# Substitutions in a minibinder against an AMP-binding protein

The target was an AMP-binding protein from Enterobacterales.

Target sequence: MATFISPILEALFRHARQAPESTALLCGDRRWSYRRLADRACMMAAALRHAGLKQQAVLLNLQKGPDAVAAMYACWLSGNHYVPIDFSQPTARIERIIAAASPALIVDEGWLSALDGRTDLDGAWPEAIAALGSPSPPFSILQAPQAPRKGCKSPMTC

Starting binder sequence: SALMDEIRSNLRMAVEYMRERGIRAAFLFAPSEVVLGLLQAELEIDDDGAYVRSMSLSDAAGRELAAVPPEDEEDEDARWTLEEAERRMERALQ

The predicted pose of the binder on its target:
């Protein structure tokens, strides 16, 4: 596995440099250009780096949309993994995922709102993707608690 | 296909990672270069082998492209061997 190169990141910045105003995301009626996506992802990544996160699973508790996509890129840009919280899944499964990732940084709407006033972050686009630290392995494995047996009211009582 | 090769590789690497560390149950979150998205899986290892409880693939916008089991066939006790889960995912992607 090539841990120093990420084709996903390379493609984002290639498009952002070559066609910054073309559409990168169309989420319902919201449209973000490649420039906007790259800028947003880099600012979020700078915040994760500033917090000292490396090789960590970052929980994404965001509504589906452009900020969620930017956060995914930001995790990779900062050498971390992301773990989305998908509320369409059974509650017990979501609880097990959160427990497996604990303690973890949670990127939610409040975290994003706090980002908007930051002037201490370097959100510049990377000059070379090869210089970025990539997670190794390139995926998250979160040890799961054992699923509750049929008949249990909660995992805490089993 | 390149997508299925990526999925198979990620599942095998995840299981190997789990065996090396004595992990018997885990959630996998693996990026996909092919669809610019995420493979998620719930994996188990017991004395009989390695199994998938669920697996889904989403794109960068978070839209589900395929799932095993499909949402209308959910059974919390069901699990599949890696090969069986892969076959089901390949069918769901068609």
């Amino acid at each position: 596995m090539a841990t120093f190169i990420s084709p996903i990141l390379e493609a984002l910045f290639r498009h952002a440099r070559q066609a910054p105003e073309s559409t990168a995301l169309l989420c319902g009626d919201r449209r973000w250009s490649y420039r906007r996506l790259a800028d947003r992802a880099c600012m979020m990544a700078a915040a994760l780096r500033h917090a000292g996160l490396k090789q960590q699973a970052v929980l994404l508790n965001l509504q589906k949309g452009p900020d969620a996509v930017a956060a995914m890129y930001a995790c990779w840009l900062s050498g971390n993994h992301y773990v989305p919280i998908d509320f369409s899944q059974p509650t017990a499964r979501i609880e097990r995922i959160i427990a497996a990732a604990s303690p973890a940084l949670i990127v939610d709407e409040g975290w994003l709102s706090a980002l908007d006033g930051r002037t201490d972050l370097d959100g510049a686009w990377p000059e070379a993707i090869a210089a970025l630290g990539s997670p190794s392995p390139p995926f998250s494995i979160l040890q799961a608690p054992q699923a509750p047996r049929k008949g249990c009211k909660s995992p805490m009582t089993c | 296909s390149a997508l299925m090769d990526e999925i198979r590789s990620n599942l095998r690497m995840a299981v190997e990672y789990m065996r090396e560390r004595g992990i018997r149950a885990a959630f996998l979150f693996a990026p996909s270069e092919v669809v610019l998205g995420l493979l998620q899986a719930e994996l188990e290892i017991d004395d009989d082998g390695a199994y998938v409880r669920s697996m889904s693939l989403s794109d960068a916008a978070g839209r589900e492209l395929a799932a095993v089991p499909p949402e209308d066939e959910e059974d919390e006790d069901a699990r599949w061997t890696l090969e069986e889960a892969e076959r089901r995912m390949e069918r769901a992607l068609q």

Binding was never measured, and every structure and outcome described here is a computational prediction.

1. The first candidate introduced E33R and A61K into loops of the starting binder, which served as the current lead. E33 had rested against target P7, while A61 had only grazed target K64 and V69. The candidate underperformed in silico and was set aside. In its shifted pose, R33 met target F4 and K61 brushed M72, but the binder lost contact between L38 and target Y82, along with the hydrogen bond from S54 to target R93. The shift may have cost more than the new side chains supplied.

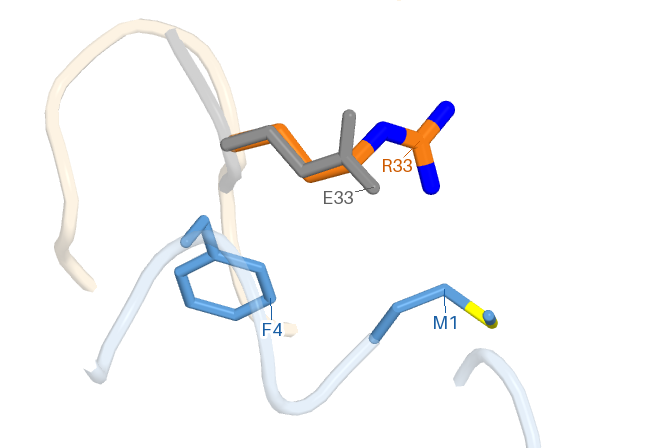
E33R near target M1 and F4, with the old side chain in gray, the new one in orange and target residues in blue. Here and below, any dashes link polar atoms that lie close in one sampled model; the discussion ignores those that don't recur across predictions.

2. A25L and S54M altered the binder's first and third strands. A25 had formed a backbone hydrogen bond with target A144, and S54 had hydrogen-bonded to target R93. In silico, the candidate was on a par with the current lead, which was retained. L25 kept the backbone bond and added packing on A144, while M54 lay against R93. Binder Q40 gained a hydrogen bond to target Q89, but binder R53 approached the similarly charged target R96. Gains and penalties may have cancelled.

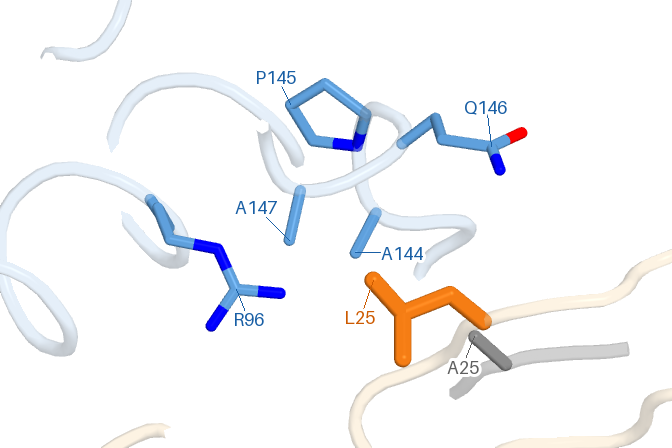
A25L beside target A144, P145 and Q146.

3. F27Y and P31L both fell in the first strand. F27 had contacted target R93, R96, I97 and A144 and paired its backbone with L142; P31 had touched target W76 and F139. This candidate outperformed the current lead by a wide margin in silico and replaced it. The pose shifted, and Y27 kept the backbone pairing while packing on I97, L142 and A144. L31 settled against target M72, Y73 and W76 and formed a backbone hydrogen bond to Y82. Leucine offers a branched hydrophobic side chain and the backbone NH that proline lacks, either of which could have helped, although the share owed to each substitution was unresolved.

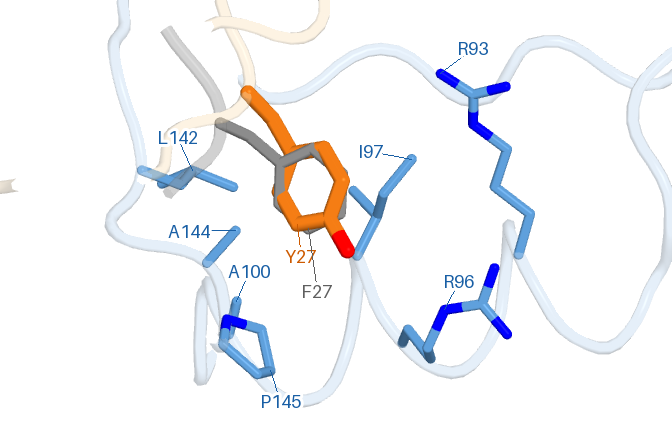
F27Y among target R93, R96, I97, L142 and A144.

4. The next candidate combined A26E in the first strand with L36H in the second. A26 had lain against target I141, and L36 against target L25. It underperformed severely in silico, and no reliable complex was predicted. Both substitutions put polar groups at hydrophobic contacts, so either could have been responsible.

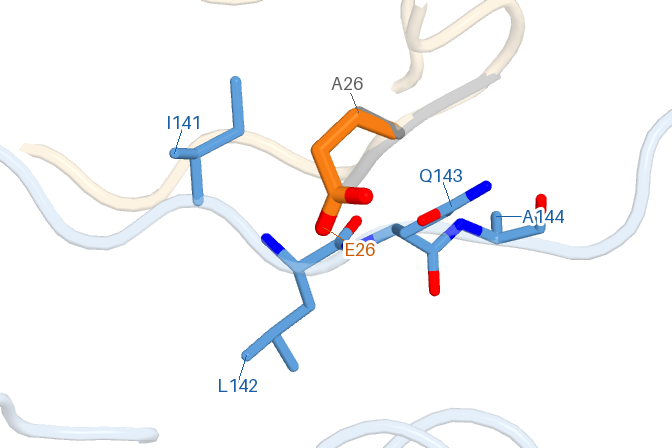
A26E near target I141, L142 and Q143.

5. A26N was paired with Y27M. Binder A26 had touched target I141, while Y27 had packed on target I97, L142 and A144 and bonded to the L142 backbone. In silico the pair greatly underperformed the current lead, leaving the binder without a credible placement. Enlarging the alanine and removing the neighbouring ring may each have disturbed the pairing between binder and target strands.

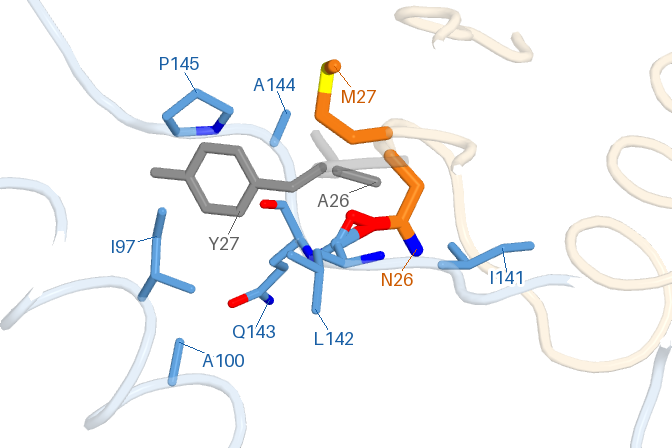
Y27M and A26N with target I97, I141, L142 and A144.

6. R24N changed the loop just before the first strand, where R24 had leaned on target Q146. The candidate underperformed in silico. N24 still reached Q146, although binder L31 lost its contact with target M72. The local contacts offered no clear explanation.

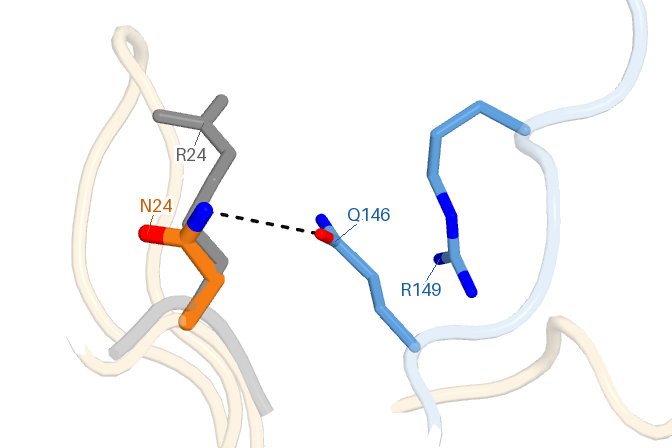
R24N beside target Q146 and R149.

7. M18W, in the first helix, was tested with F29L, in the first strand. M18 had touched target I141. F29 had nestled among target Y82, V83, P84, I97, S140 and L142, pairing its backbone with S140. The result was marked underperformance in silico, with no dependable pose. Leucine may have underfilled the space occupied by phenylalanine, or tryptophan may have crowded the area around I141.

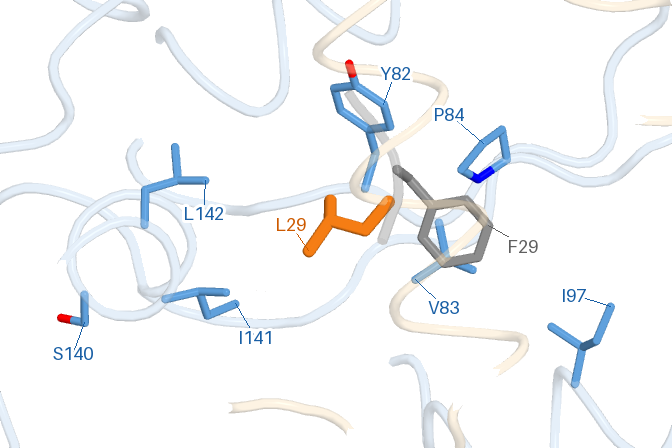
F29L among target Y82, V83, P84, I97 and L142.

8. L36M stood alone, replacing a second-strand leucine that had packed on target L25. It outperformed the current lead in silico and was carried forward. M36 retained L25 and also reached target Y73, while binder Y27 gained contact with target A100. The longer, more flexible methionine probably covered this hydrophobic patch more fully, and its thioether suits contact with aromatic rings.

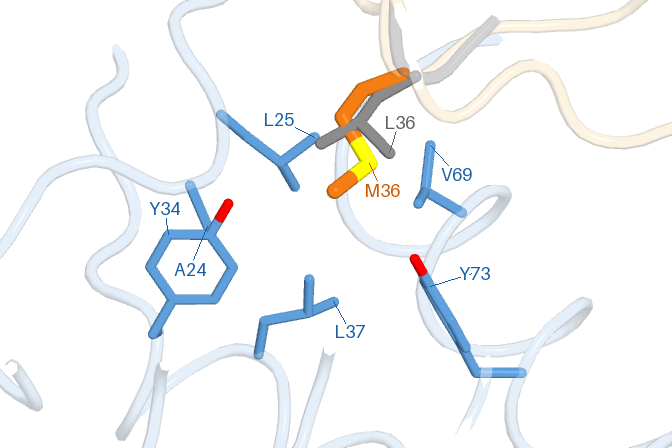
L36M near target L25, V69 and Y73.

9. A26Q and E33M replaced the strand alanine next to target I141 and a loop glutamate that now lay against target I8. The candidate underperformed heavily in silico and yielded no trustworthy complex. Methionine would seem a reasonable neighbour for isoleucine, so suspicion fell more on the enlargement of binder position 26, though that change had not yet been isolated.

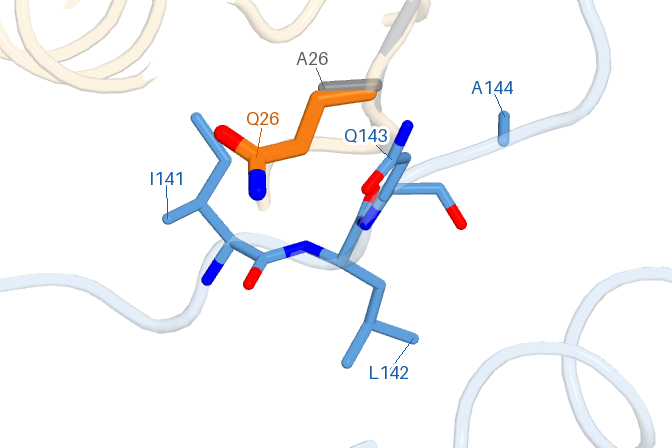
A26Q near target I141, L142 and Q143.

10. P69E changed a binder loop residue that had made no consistent contact with the target. The candidate matched the current lead in silico and was not adopted. E69 formed a salt bridge with target R93, while binder A25 lost its packing on target Q146. Binder E42 had already paired with R93, and a further charge partner may have added little.

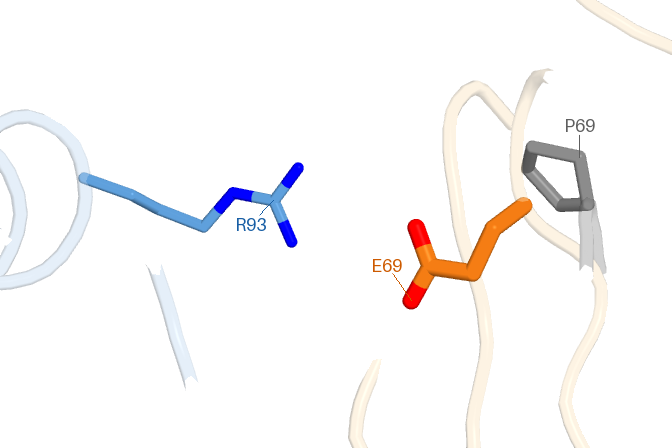
P69E and target R93.

11. I23V, A25G, Y27F and F29Q ran from the preceding loop into the first strand. I23 had touched target Q143, and A25 target A144 and Q146. Y27 had contacted target I97, A100, L142 and A144, and F29 the pocket around Y82, P84 and I97; the strand residues had also made backbone bonds to the target. In silico, this set underperformed by a large margin, and the binder could not be placed with confidence. Phenylalanine at position 27 had supported a pose in the starting design. Likelier causes were a polar glutamine in the hydrophobic pocket and a flexible glycine in the paired strand.

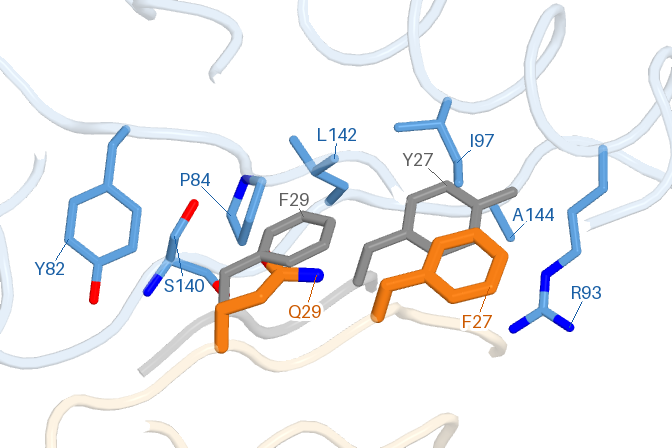
Y27F and F29Q with target Y82, P84, I97 and L142.

12. A26F was the sole substitution, at the strand position that had packed on target I141. It strongly underperformed in silico. F26 still touched I141, and binder F29 gained packing on target S140, but F29 lost target Y82, Y27 lost target A100, and S54 no longer bonded to target R93. Together with the glutamate, asparagine and glutamine candidates, this suggested that position 26 had little room for a larger side chain, whether polar or hydrophobic.

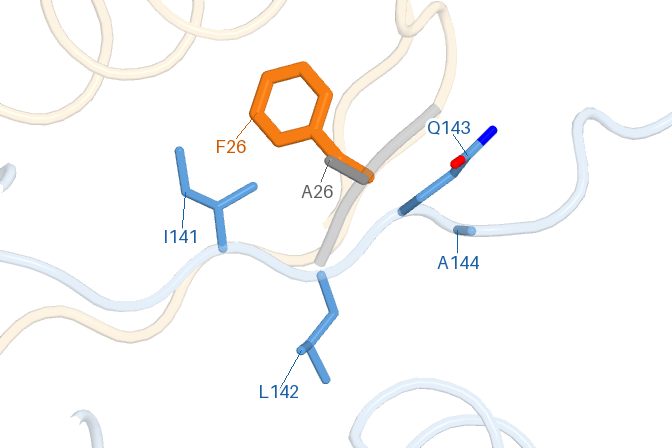
A26F beside target I141, L142 and Q143.

13. L31Q replaced the first-strand leucine that had packed on target M72 and Y73 and made a backbone hydrogen bond to Y82. The current lead stayed in place, as the candidate underperformed in silico. Q31 touched target I8, M72 and Y82 and hydrogen-bonded to W76, but the Y73 contact and the backbone bond were gone. An amide is costly to strip of water, and the new bond probably did not repay that cost in such nonpolar surroundings.

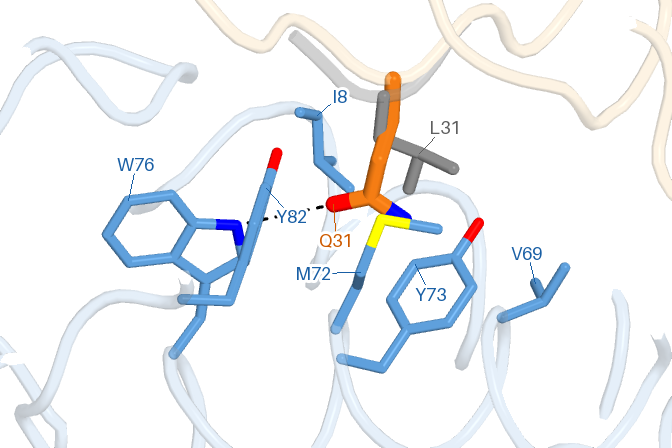
L31Q among target I8, M72, Y73, W76 and Y82.

14. Y17M, Y27T, E42A and S54D spanned the first helix and three strands. Y17 had covered target P137 and I141, and Y27 the patch around target I97 and L142. E42 had formed a salt bridge, and S54 a hydrogen bond, with target R93. The combination underperformed drastically in silico, with no convincing binding arrangement. Removing aromatic packing and a charge pair together was a plausible cause, but no single substitution could be blamed.

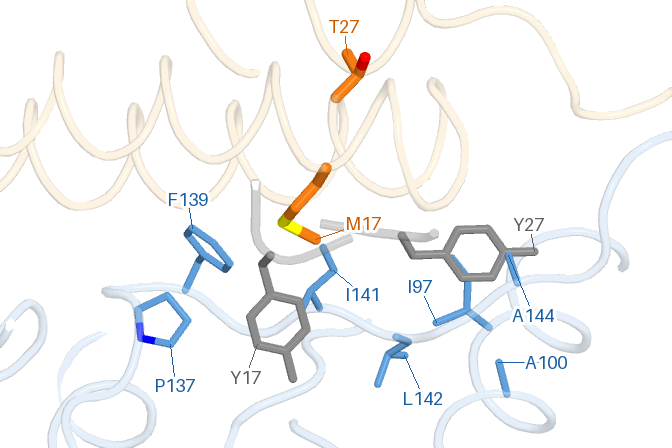
Y27T and Y17M with target I97, P137, I141 and L142.

15. A14W and E16A in the first helix accompanied A25S and L38H in the strands. A14 had touched target F139, whereas E16 had no persistent partner. A25 had bonded to the target A144 backbone and packed on A144 and Q146, and L38 had rested on target P84. Outperforming the current lead in silico, this candidate took its place. W14 packed on F139, A16 remained without a partner, S25 preserved the backbone bond, and H38 met target K64. Binder Y17 gained F139 and L28 gained target I141, although M18 lost I141 and L31 lost its bond to target Y82. Fuller aromatic coverage of F139 may have helped, but the substitutions were not tested separately.

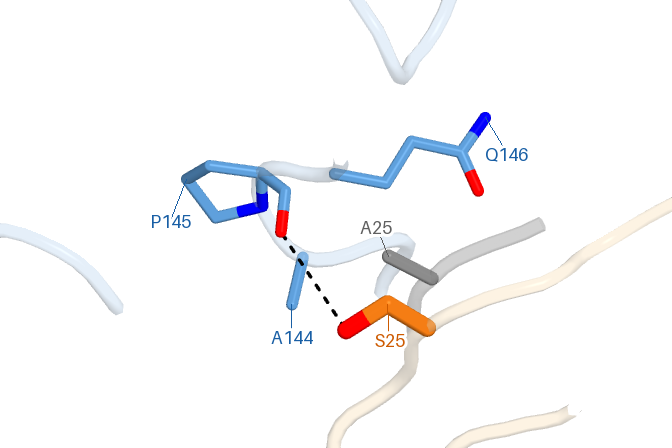
A25S beside target A144, P145 and Q146.

16. M13K in the first helix was combined with S25D, Y27D and F29I in the first strand. M13 had packed on target P138 and F139. S25, Y27 and F29 had paired with the backbones of target A144, L142 and S140, with the aromatic rings also contacting I97. In silico, the candidate underperformed sharply, and no pose was predicted with assurance. Charges at largely nonpolar contacts, together with the loss of both rings, probably undermined the central strand.

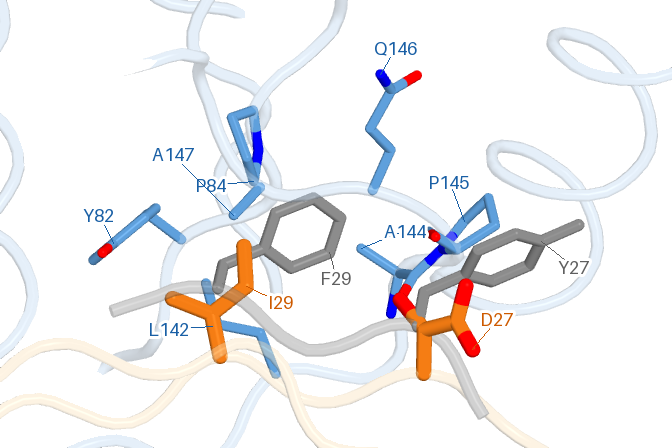
F29I and Y27D with target Y82, P84, L142 and A144.

17. Q40K and A60F changed a second-strand glutamine that had hydrogen-bonded to target D86 and a loop alanine whose backbone had bonded to target G65. This pair substantially underperformed the current lead in silico. The pose shifted: K40 lay on target P84 instead of pairing with D86, and F60 contacted target F4 and W76. Binder L31 gained F4 but left M72 and Y73, and binder A30 lost its backbone bond to target Y82. The bulky ring may have drawn the binder out of its earlier seat, though the lysine could also have contributed.

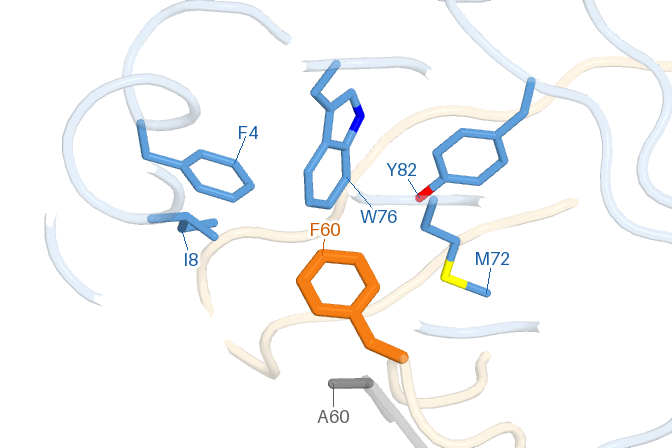
A60F near target F4, I8, M72 and W76.

18. E42H replaced the second-strand glutamate that had formed a salt bridge with target R93. The substitution underperformed in silico. H42 only skimmed target A144, and the bridge disappeared. Histidine carries no negative charge to complement arginine, which probably explained the decline.

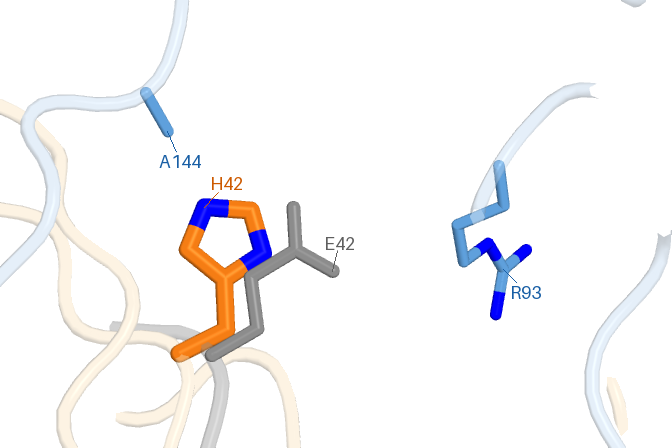
E42H with target R93 and A144.

Candidate 15 was the best design overall and far outperformed the starting binder in silico, with a confidently predicted interface. It carried F27Y and P31L from candidate 3, L36M from candidate 8, and its own A14W, E16A, A25S and L38H.

Final binder sequence: SALMDEIRSNLRMWVAYMRERGIRSAYLFALSEVVMGHLQAELEIDDDGAYVRSMSLSDAAGRELAAVPPEDEEDEDARWTLEEAERRMERALQ

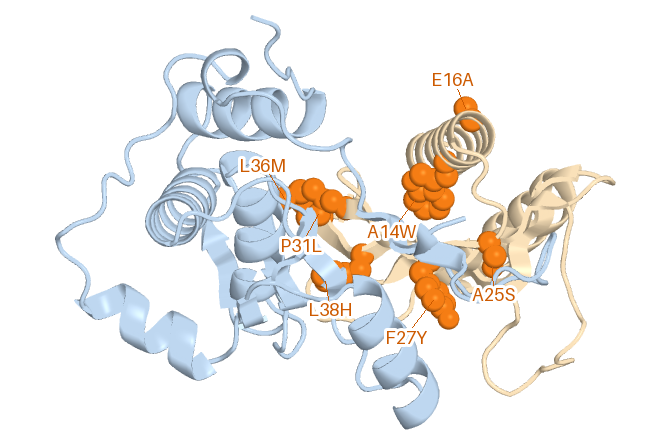
The final complex, with the target in pale blue, the binder in pale orange and side chains that differ from the start as orange spheres.

The predictions favored a binder strand whose positions 25, 27 and 29 paired with the backbones of target A144, L142 and S140. Along it, they favored a small alanine at 26 beside target I141 and aromatic rings at 27 and 29 against target I97 and L142, with F29 also reaching Y82 and P84. Position 25 accommodated alanine, serine or leucine. Hydrophobic side chains suited the flanks: leucine at 31 against target M72, Y73 and W76, methionine at 36 against target L25 and Y73, and M13, W14 and Y17 around target F139. A glutamate at 42 was preferred opposite target R93, whereas another at 69 brought no predicted benefit.

The predictions argued most directly against enlarging position 26, placing a polar amide at 31, removing the charge at 42 or replacing R24 with asparagine. Combined substitutions also counselled against giving up the rings at 27 and 29, putting charges into the paired strand, or adding bulk at loop position 60.